Mutating a nanobody against a bacterial response regulator

The target was a bacterial response regulator: MSSNKGVVFVVDDDPGMLRSIGRILRQFGYGSLLFPTASAFENHADFDDVICVLLDINLGDGSGIEVRRRLKLAGNNVPVIYMTGNDSPLIRETALQSGCLAYLVKPFSAKLLIEPIERRSSTQTGYPP

The starting binder was a nanobody: QVQLQESGGGLVQPGGSLRLSCAASGLDVGNAIGSWYRQAPGKERELVATTSSSLPSSQYADSVKGRFTISRDNAKNTVSLQMNSLKPEDTAVYYCNLGTPGSNAILFYWGQGTQVTVSS

Here is the predicted structure of the unmutated complex.
């Protein structure tokens, strides 16, 4: 079951979204771990070989922006792709300050999801470490 | 395909100036969110400056306010960072970051980085 392209972590409190994203990632040759809550994600210890985290801003037990801040405080600089069903100028500005690979507004196409993941998984195009 | 080419880094004495430039192809800088980030050895990457057509003014990290100016040149399709009154603590790799708004996404593209070294 290992993927040659790497693993993406997905954090979203919508089970249908988790299943749909997991299926898209597998279709494009990526592995995934799916987390239905911020708590489940933050208790996970192993980030080796993770390409990026796809992180919902509005989680049932917290904010994806705050989750990202706690990861950075703990020294974890894993790249993030944000997703949201509630786009606003304030939320967008706050999410973008931390620097991310993409900011996706639900509903989004598989192409919009996969493009930033593929660019990150390639070390040949000048992406920062 | 989107490509970013950073230039303008180098070695400069304290108090000197440099101008970083980020030339883009495959995207329109005029509609993009333009940012510069930097990362010093052993430190986390930090946002230095950002500009966007949706903001009333450019935004800067406190450590660079009054010394650095971000700008866009739509005719040349570039984003630039004018860095004045440089200090040793400005030593870092500087990265151009361009975000392209779409209907349901903003995709971010990162340059490979350009080294700025401030040393006597």
């Amino acid at each position: 079951m290992s993927s040659n392209k790497g693993v993406v972590f997905v954090v979203d409190d919508d089970p249908g979204m988790l299943r749909s994203i997991g299926r898209i990632l597998r279709q494009f040759g990526y592995g995934s771990l799916l987390f239905p809550t911020a708590s489940a994600f933050e208790n996970h210890a192993d980030f080796d070989d993770v390409i990026c985290v796809l992180l919902d801003i509005n989680l049932g037990d917290g904010s994806g922006i705050e989750v990202r801040r706690r990861l950075k405080l703990a020294g974890n600089n894993v790249p993030v792709i944000y997703m949201t069903g509630n786009d606003s100028p304030l939320i967008r500005e706050t999410a973008l300050q931390s620097g991310c690979l993409a900011y996706l507004v639900k509903p989004f196409s598989a192409k919009l999801l996969i493009e930033p993941i593929e660019r990150r998984s390639s070390t040949q195009t000048g992406y920062p470490p | 395909q989107v490509q970013l080419q950073e230039s303008g880094g180098g070695l400069v004495q304290p108090g000197g100036s440099l101008r970083l430039s980020c030339a883009a192809s495959g995207l329109d800088v005029g509609n993009a969110i333009g940012s510069w980030y930097r990362q010093a050895p052993g430190k986390e990457r930090e946002l230095v400056a950002t500009t966007s057509s949706s903001l009333p003014s450019s935004q800067y990290a406190d450590s660079v306010k009054g010394r650095f100016t971000i700008s866009r040149d739509n005719a040349k399709n570039t984003v630039s960072l004018q860095m004045n009154s440089l200090k040793p603590e400005d030593t870092a790799v500087y990265y151009c970051n361009l975000g392209t708004p779409g209907s349901n996404a903003i995709l971010f593209y990162w340059g490979q980085g350009t080294q700025v070294t401030v040393s006597s």

The site comprised a target strand, Ala102 to Val105, and the neighbouring helices and loops. The binder's third complementarity-determining loop, CDR3, lay along it, with binder Asn104, Ile106 and Phe108 making backbone hydrogen bonds to target Val105, Tyr103 and Leu101, respectively. Binder framework residues Tyr37 and Trp110 rested on target Gly99.

Residues are numbered sequentially along each chain, not by an antibody scheme. All structures and outcomes came from computed models, and none was measured. Each candidate was built on, and compared with, the best binder so far, called the working design.

The first candidate changed binder Gly102 to Ile in CDR3, where glycine had made no lasting target contact. It was predicted to bind more tightly and became the working design. The isoleucine grazed target Leu112, perhaps shielding some hydrophobic surface, and binder Arg45 gained a hydrogen bond to the backbone of target Pro128.

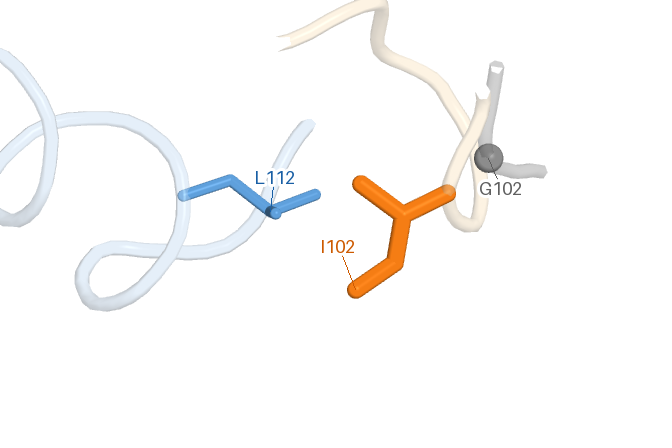
Binder Gly102 to Ile beside target Leu112, with the old residue gray, the new one orange and the target blue. Each close-up shows one of several predicted models, with close polar atoms joined by dashes; the discussion ignores those that don't recur across predictions.

Binder Asn104, which hydrogen-bonded to the backbones of target Val105 and Pro107, was mutated to Gln. The modelled grip loosened, and the mutation was dropped. Glutamine, one carbon longer, kept both bonds, so the contacts did not explain the loss.

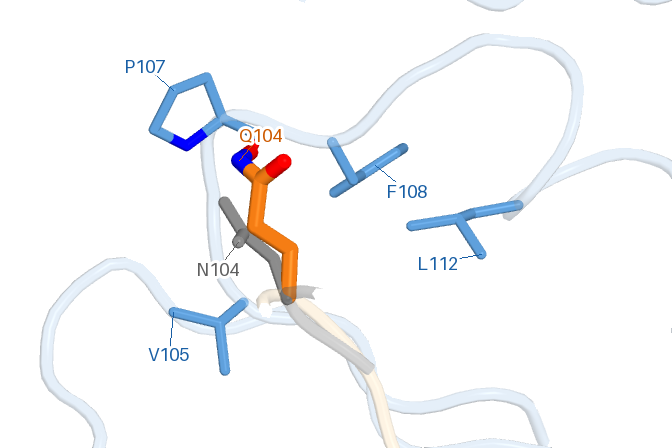
Binder Asn104 to Gln, with target Val105, Pro107, Phe108 and Leu112.

The next candidate combined binder Phe108 to Trp with Tyr109 to Thr. The phenylalanine had nestled against target Leu96, Cys100, Leu101 and Ala102, and the tyrosine against target Arg119. The target was predicted to find this a far looser partner, and the working design stood. Neither new residue could be placed reliably. Tryptophan may have been too bulky, but the pair could not isolate its effect.

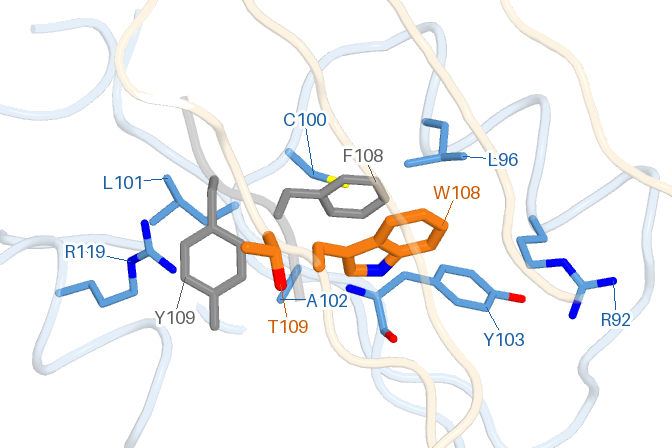
Binder Phe108 to Trp and Tyr109 to Thr, with target residues including Leu96, Leu101 and Arg119.

Binder Pro56 to Gly in CDR2 was tried with Ser103 to Glu in CDR3. The proline had no regular target contact, while the serine brushed target Leu112. Predicted binding rose, and both mutations were kept. Binder Glu103 and Ile102 now packed against target Leu112, the glutamate plausibly using its nonpolar stem. In the framework, binder Tyr37 met target Ser98 and binder Leu47 formed a backbone hydrogen bond with target Gln97, although binder Ile106 lost its packing. Neither mutation could be credited alone.

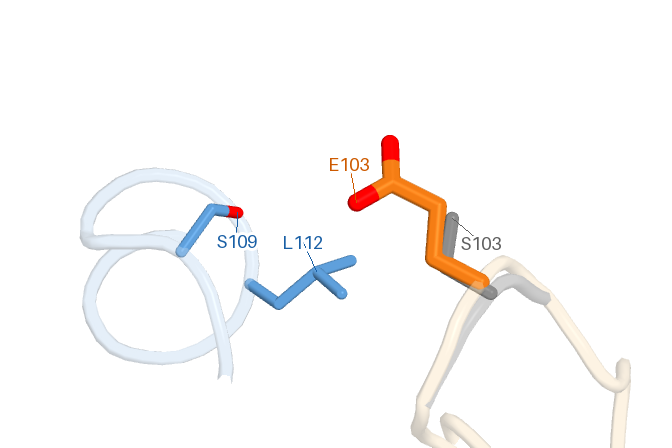
Binder Ser103 to Glu, with target Ser109 and Leu112.

Binder Glu103 to Pro and Asn104 to Gly replaced one residue lying on target Leu112 and another holding target Val105 and Pro107. This candidate was predicted to bind far more loosely and was discarded. Proline only skimmed the leucine, and glycine kept just the backbone bond to the valine. Lost side-chain contacts and altered loop flexibility may both have contributed.

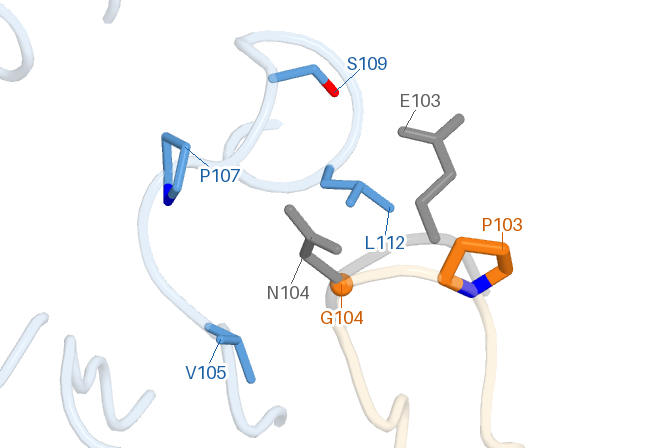
Binder Glu103 to Pro and Asn104 to Gly, with target Val105, Pro107, Ser109 and Leu112.

The binder was then altered by Ile106 to Tyr and Leu107 to Tyr. The isoleucine had paired backbones with target Tyr103, and the leucine had touched target Pro116. The computed grip weakened, so neither mutation stayed. Both tyrosines added contacts, including target Arg92 for the first and Leu112 for the second, but the framework lost its contact with target Ser98 and its bond to Gln97. The larger rings may have shifted the binder's seating.

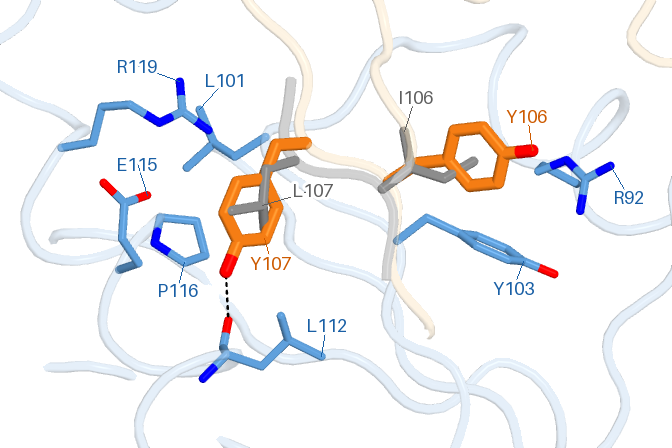
Binder Ile106 to Tyr and Leu107 to Tyr, with target residues including Arg92, Tyr103, Leu112 and Pro116.

Binder Ser54 to Gly in CDR2 came with Thr100 to Leu in CDR3. Neither old residue had consistently touched the target. The target was predicted to find this a tighter partner, and both mutations joined the working design. The new residues made no stable target contact either, leaving the gain unexplained.

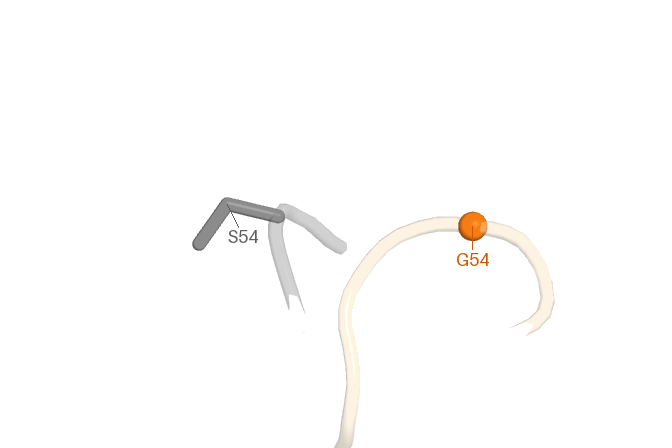
Binder Ser54 to Gly, with the old binder laid onto the new pose and no target residue near enough to draw.

Binder Phe108 to Leu was tried, replacing the ring that sat against target Leu96 and Cys100 to Ala102. Modelled binding dropped sharply, and phenylalanine stayed. Leucine reached the same residues and kept the backbone hydrogen bonds, but the framework contacts around target Gln97 to Gly99 rearranged. A smaller, branched side chain probably filled this hollow less well than a flat ring.

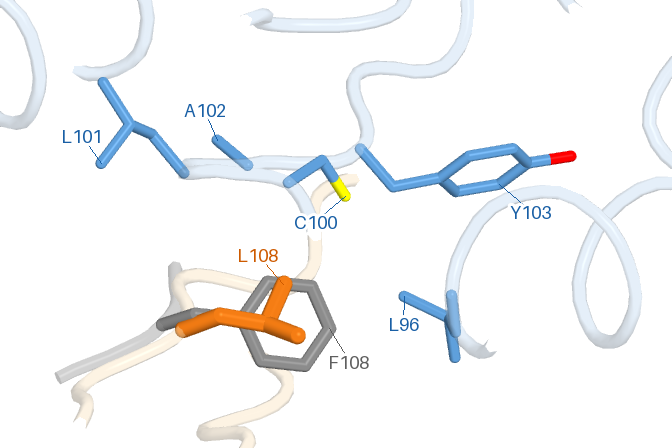
Binder Phe108 to Leu, with target Leu96, Cys100, Leu101, Ala102 and Tyr103.

Binder Phe108 to Trp, in that same hollow, was next made alone. The candidate was predicted to bind much more loosely and was set aside. No dependable placement emerged for the tryptophan, whose double ring possibly did not fit. This mutation thus sufficed for a large loss without any change at binder Tyr109.

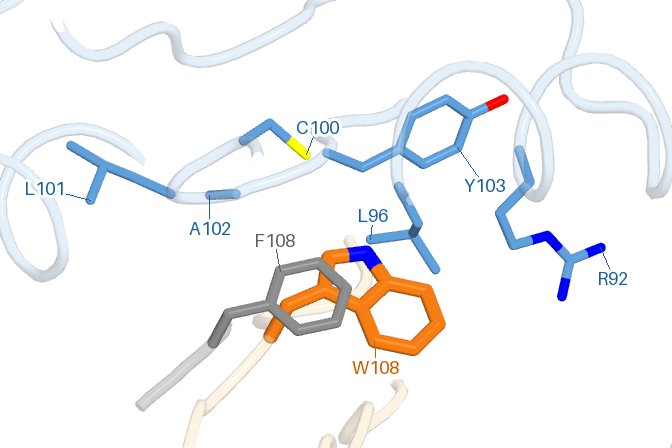
Binder Phe108 to Trp, with target residues including Arg92, Leu96 and Leu101.

Another candidate paired binder Asn104 to Val with Phe108 to Trp, altering both the link to target Val105 and Pro107 and the ring beside target Leu96. The predicted grip loosened greatly, and the pair was rejected. Both residues' positions were uncertain. Since tryptophan alone had been so costly, this said little about valine.

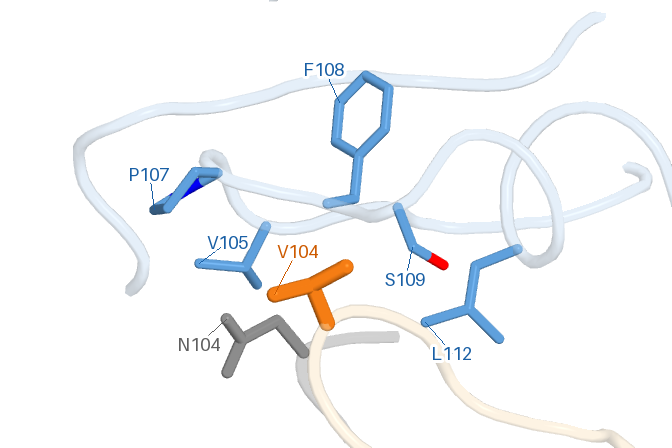
Binder Asn104 to Val, with target residues including Val105, Pro107 and Leu112.

Binder Ala105 to Tyr was combined with Ile106 to Met. The alanine by then lay against target Leu104, while the isoleucine bonded to the backbone of target Tyr103. The target was expected to find this a far looser partner, so the working design remained. Neither replacement had a trustworthy pose. Tyrosine might have crowded the strand, though methionine could have contributed.

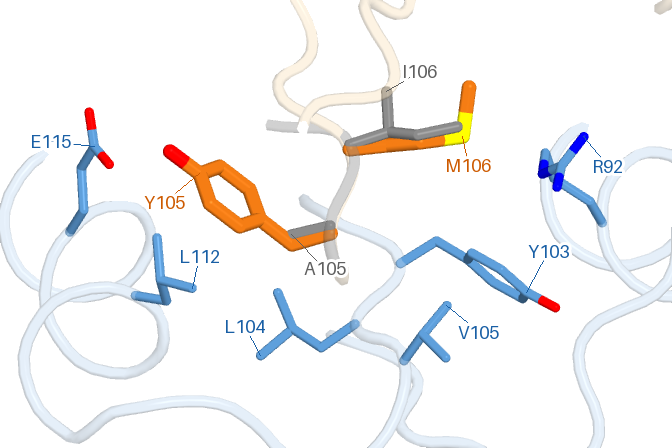
Binder Ala105 to Tyr and Ile106 to Met, with target residues including Tyr103, Leu104 and Val105.

Binder Ile106 to Val and Phe108 to Pro were tried together, at positions that paired backbones with target Tyr103 and Leu101. Computed binding fell steeply, and neither was kept. The new contacts could not be established. Proline lacks both an aromatic ring and a backbone amide hydrogen, so it plausibly disturbed packing and pairing alike, but its share was not isolated.

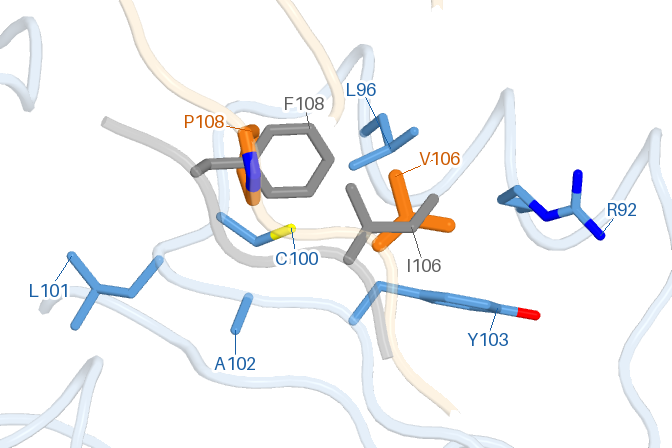
Binder Ile106 to Val and Phe108 to Pro, with target residues including Leu96, Leu101 and Tyr103.

Binder Leu107 to Pro replaced the side chain resting on target Pro116. This candidate was predicted to bind far more loosely and was dropped. Proline made only glancing contacts with target Leu101, Ala102, Glu115 and Arg119, while binder Glu103 and Ala105 lost their packing. Its constrained backbone probably distorted the loop.

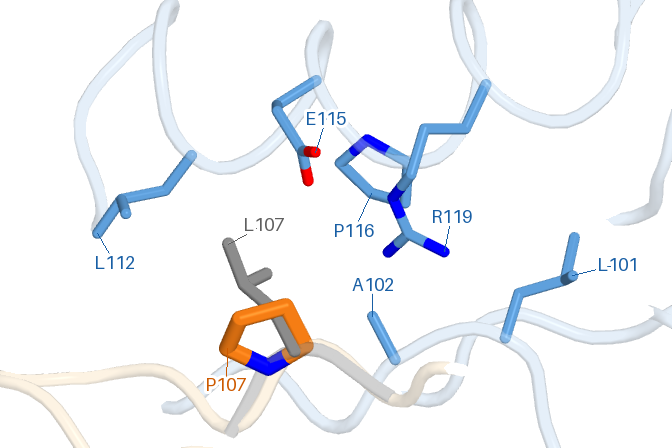
Binder Leu107 to Pro, with target residues including Ala102, Glu115, Pro116 and Arg119.

The binder was altered by Asn104 to Met and Ala105 to Val, where asparagine had held target Val105 and Pro107 and alanine had touched target Leu104. Its modelled grip slackened greatly, and both mutations were discarded. Neither residue could be located with confidence. Loss of the polar amide, added bulk beside the strand, or both could have been responsible.

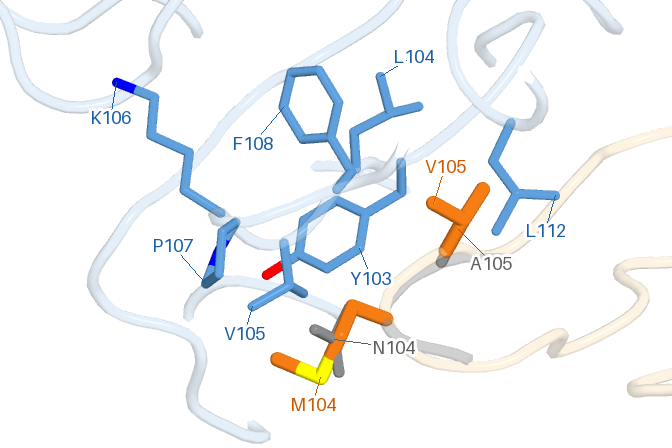
Binder Asn104 to Met and Ala105 to Val, with target residues including Leu104, Val105 and Pro107.

Binder Phe108 to Met changed the residue lying against target Leu96 and Cys100 to Ala102. The target was predicted to find this a looser partner, and phenylalanine was retained. Methionine lost target Ala102, and several framework contacts disappeared. The penalty was milder than with leucine or tryptophan, perhaps because a flexible chain adapted better to the hollow.

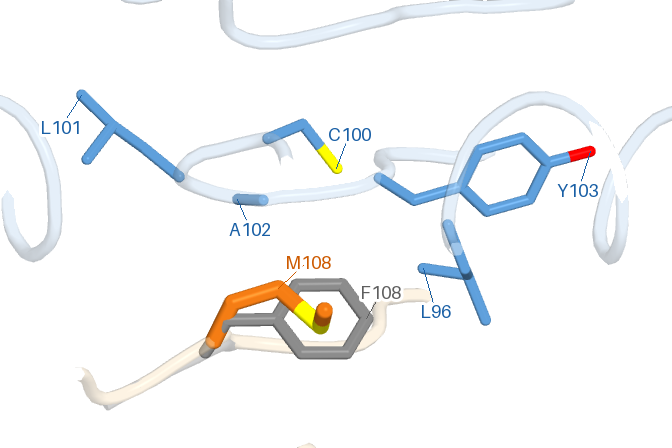
Binder Phe108 to Met, with target Leu96, Cys100, Leu101, Ala102 and Tyr103.

Binder Asn104 to Ser was tried with Tyr109 to Leu. The asparagine had bonded to target Val105 and Pro107, while the tyrosine lay on target Arg119 and hydrogen-bonded to target Glu115. Predicted binding dropped, leaving the working design unchanged. Serine traded the Pro107 bond for a second one to Val105, leucine kept the packing but lost the Glu115 bond, and binder Phe108 lost a backbone bond to target Arg119. Any of these missing bonds might have mattered.

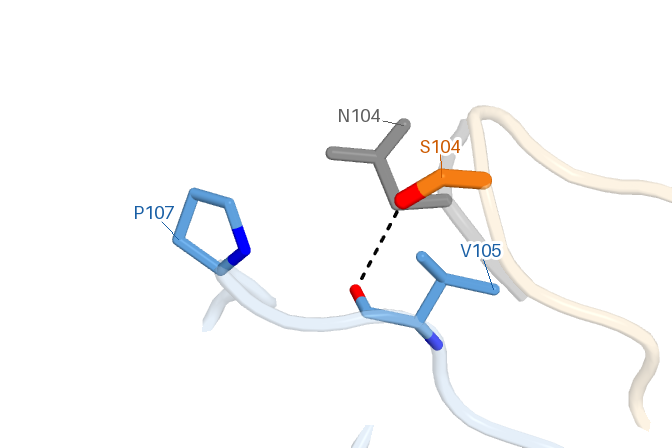
Binder Asn104 to Ser, with target Val105 and Pro107.

The best design overall carried Ser54 to Gly, Pro56 to Gly, Thr100 to Leu, Gly102 to Ile and Ser103 to Glu. It was predicted to bind far more tightly than the starting binder, through a confidently modelled interface.

Its sequence was: QVQLQESGGGLVQPGGSLRLSCAASGLDVGNAIGSWYRQAPGKERELVATTSSGLGSSQYADSVKGRFTISRDNAKNTVSLQMNSLKPEDTAVYYCNLGLPIENAILFYWGQGTQVTVSS

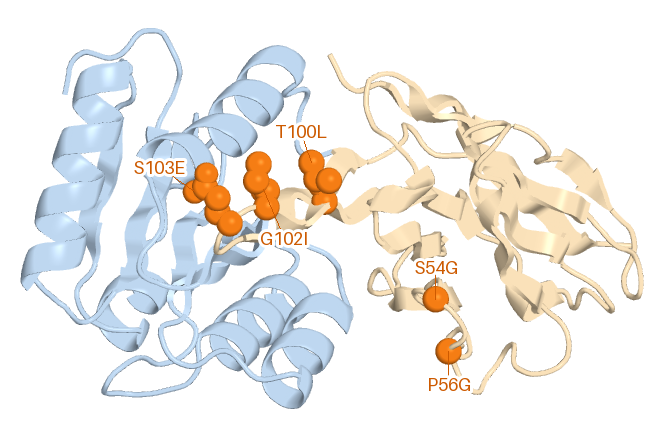
The whole final complex, with the target pale blue, the binder pale orange and side chains that differ from the start as orange spheres.

Against this target, the predictions favored a binder that kept CDR3 residues 104 to 109 intact, paired along the target strand and supported by framework Tyr37, Leu47 and Trp110. The clearest preference was for binder Phe108, whose hydrophobic ring outperformed leucine, methionine and tryptophan. Binder position 104 favored asparagine's short amide, and position 107 favored leucine over proline. A small Ala105, a branched Ile106 and a hydrogen-bonding Tyr109 also seemed worth keeping, though each was mutated only in a pair.

Predicted gains came outside that stretch, with binder side chains at 102 and 103 long enough to reach target Leu112, and with mutations at 54, 56 and 100 whose individual roles remained unknown. Within it, the predictions favored avoiding proline and extra bulk, even where a larger side chain added contacts.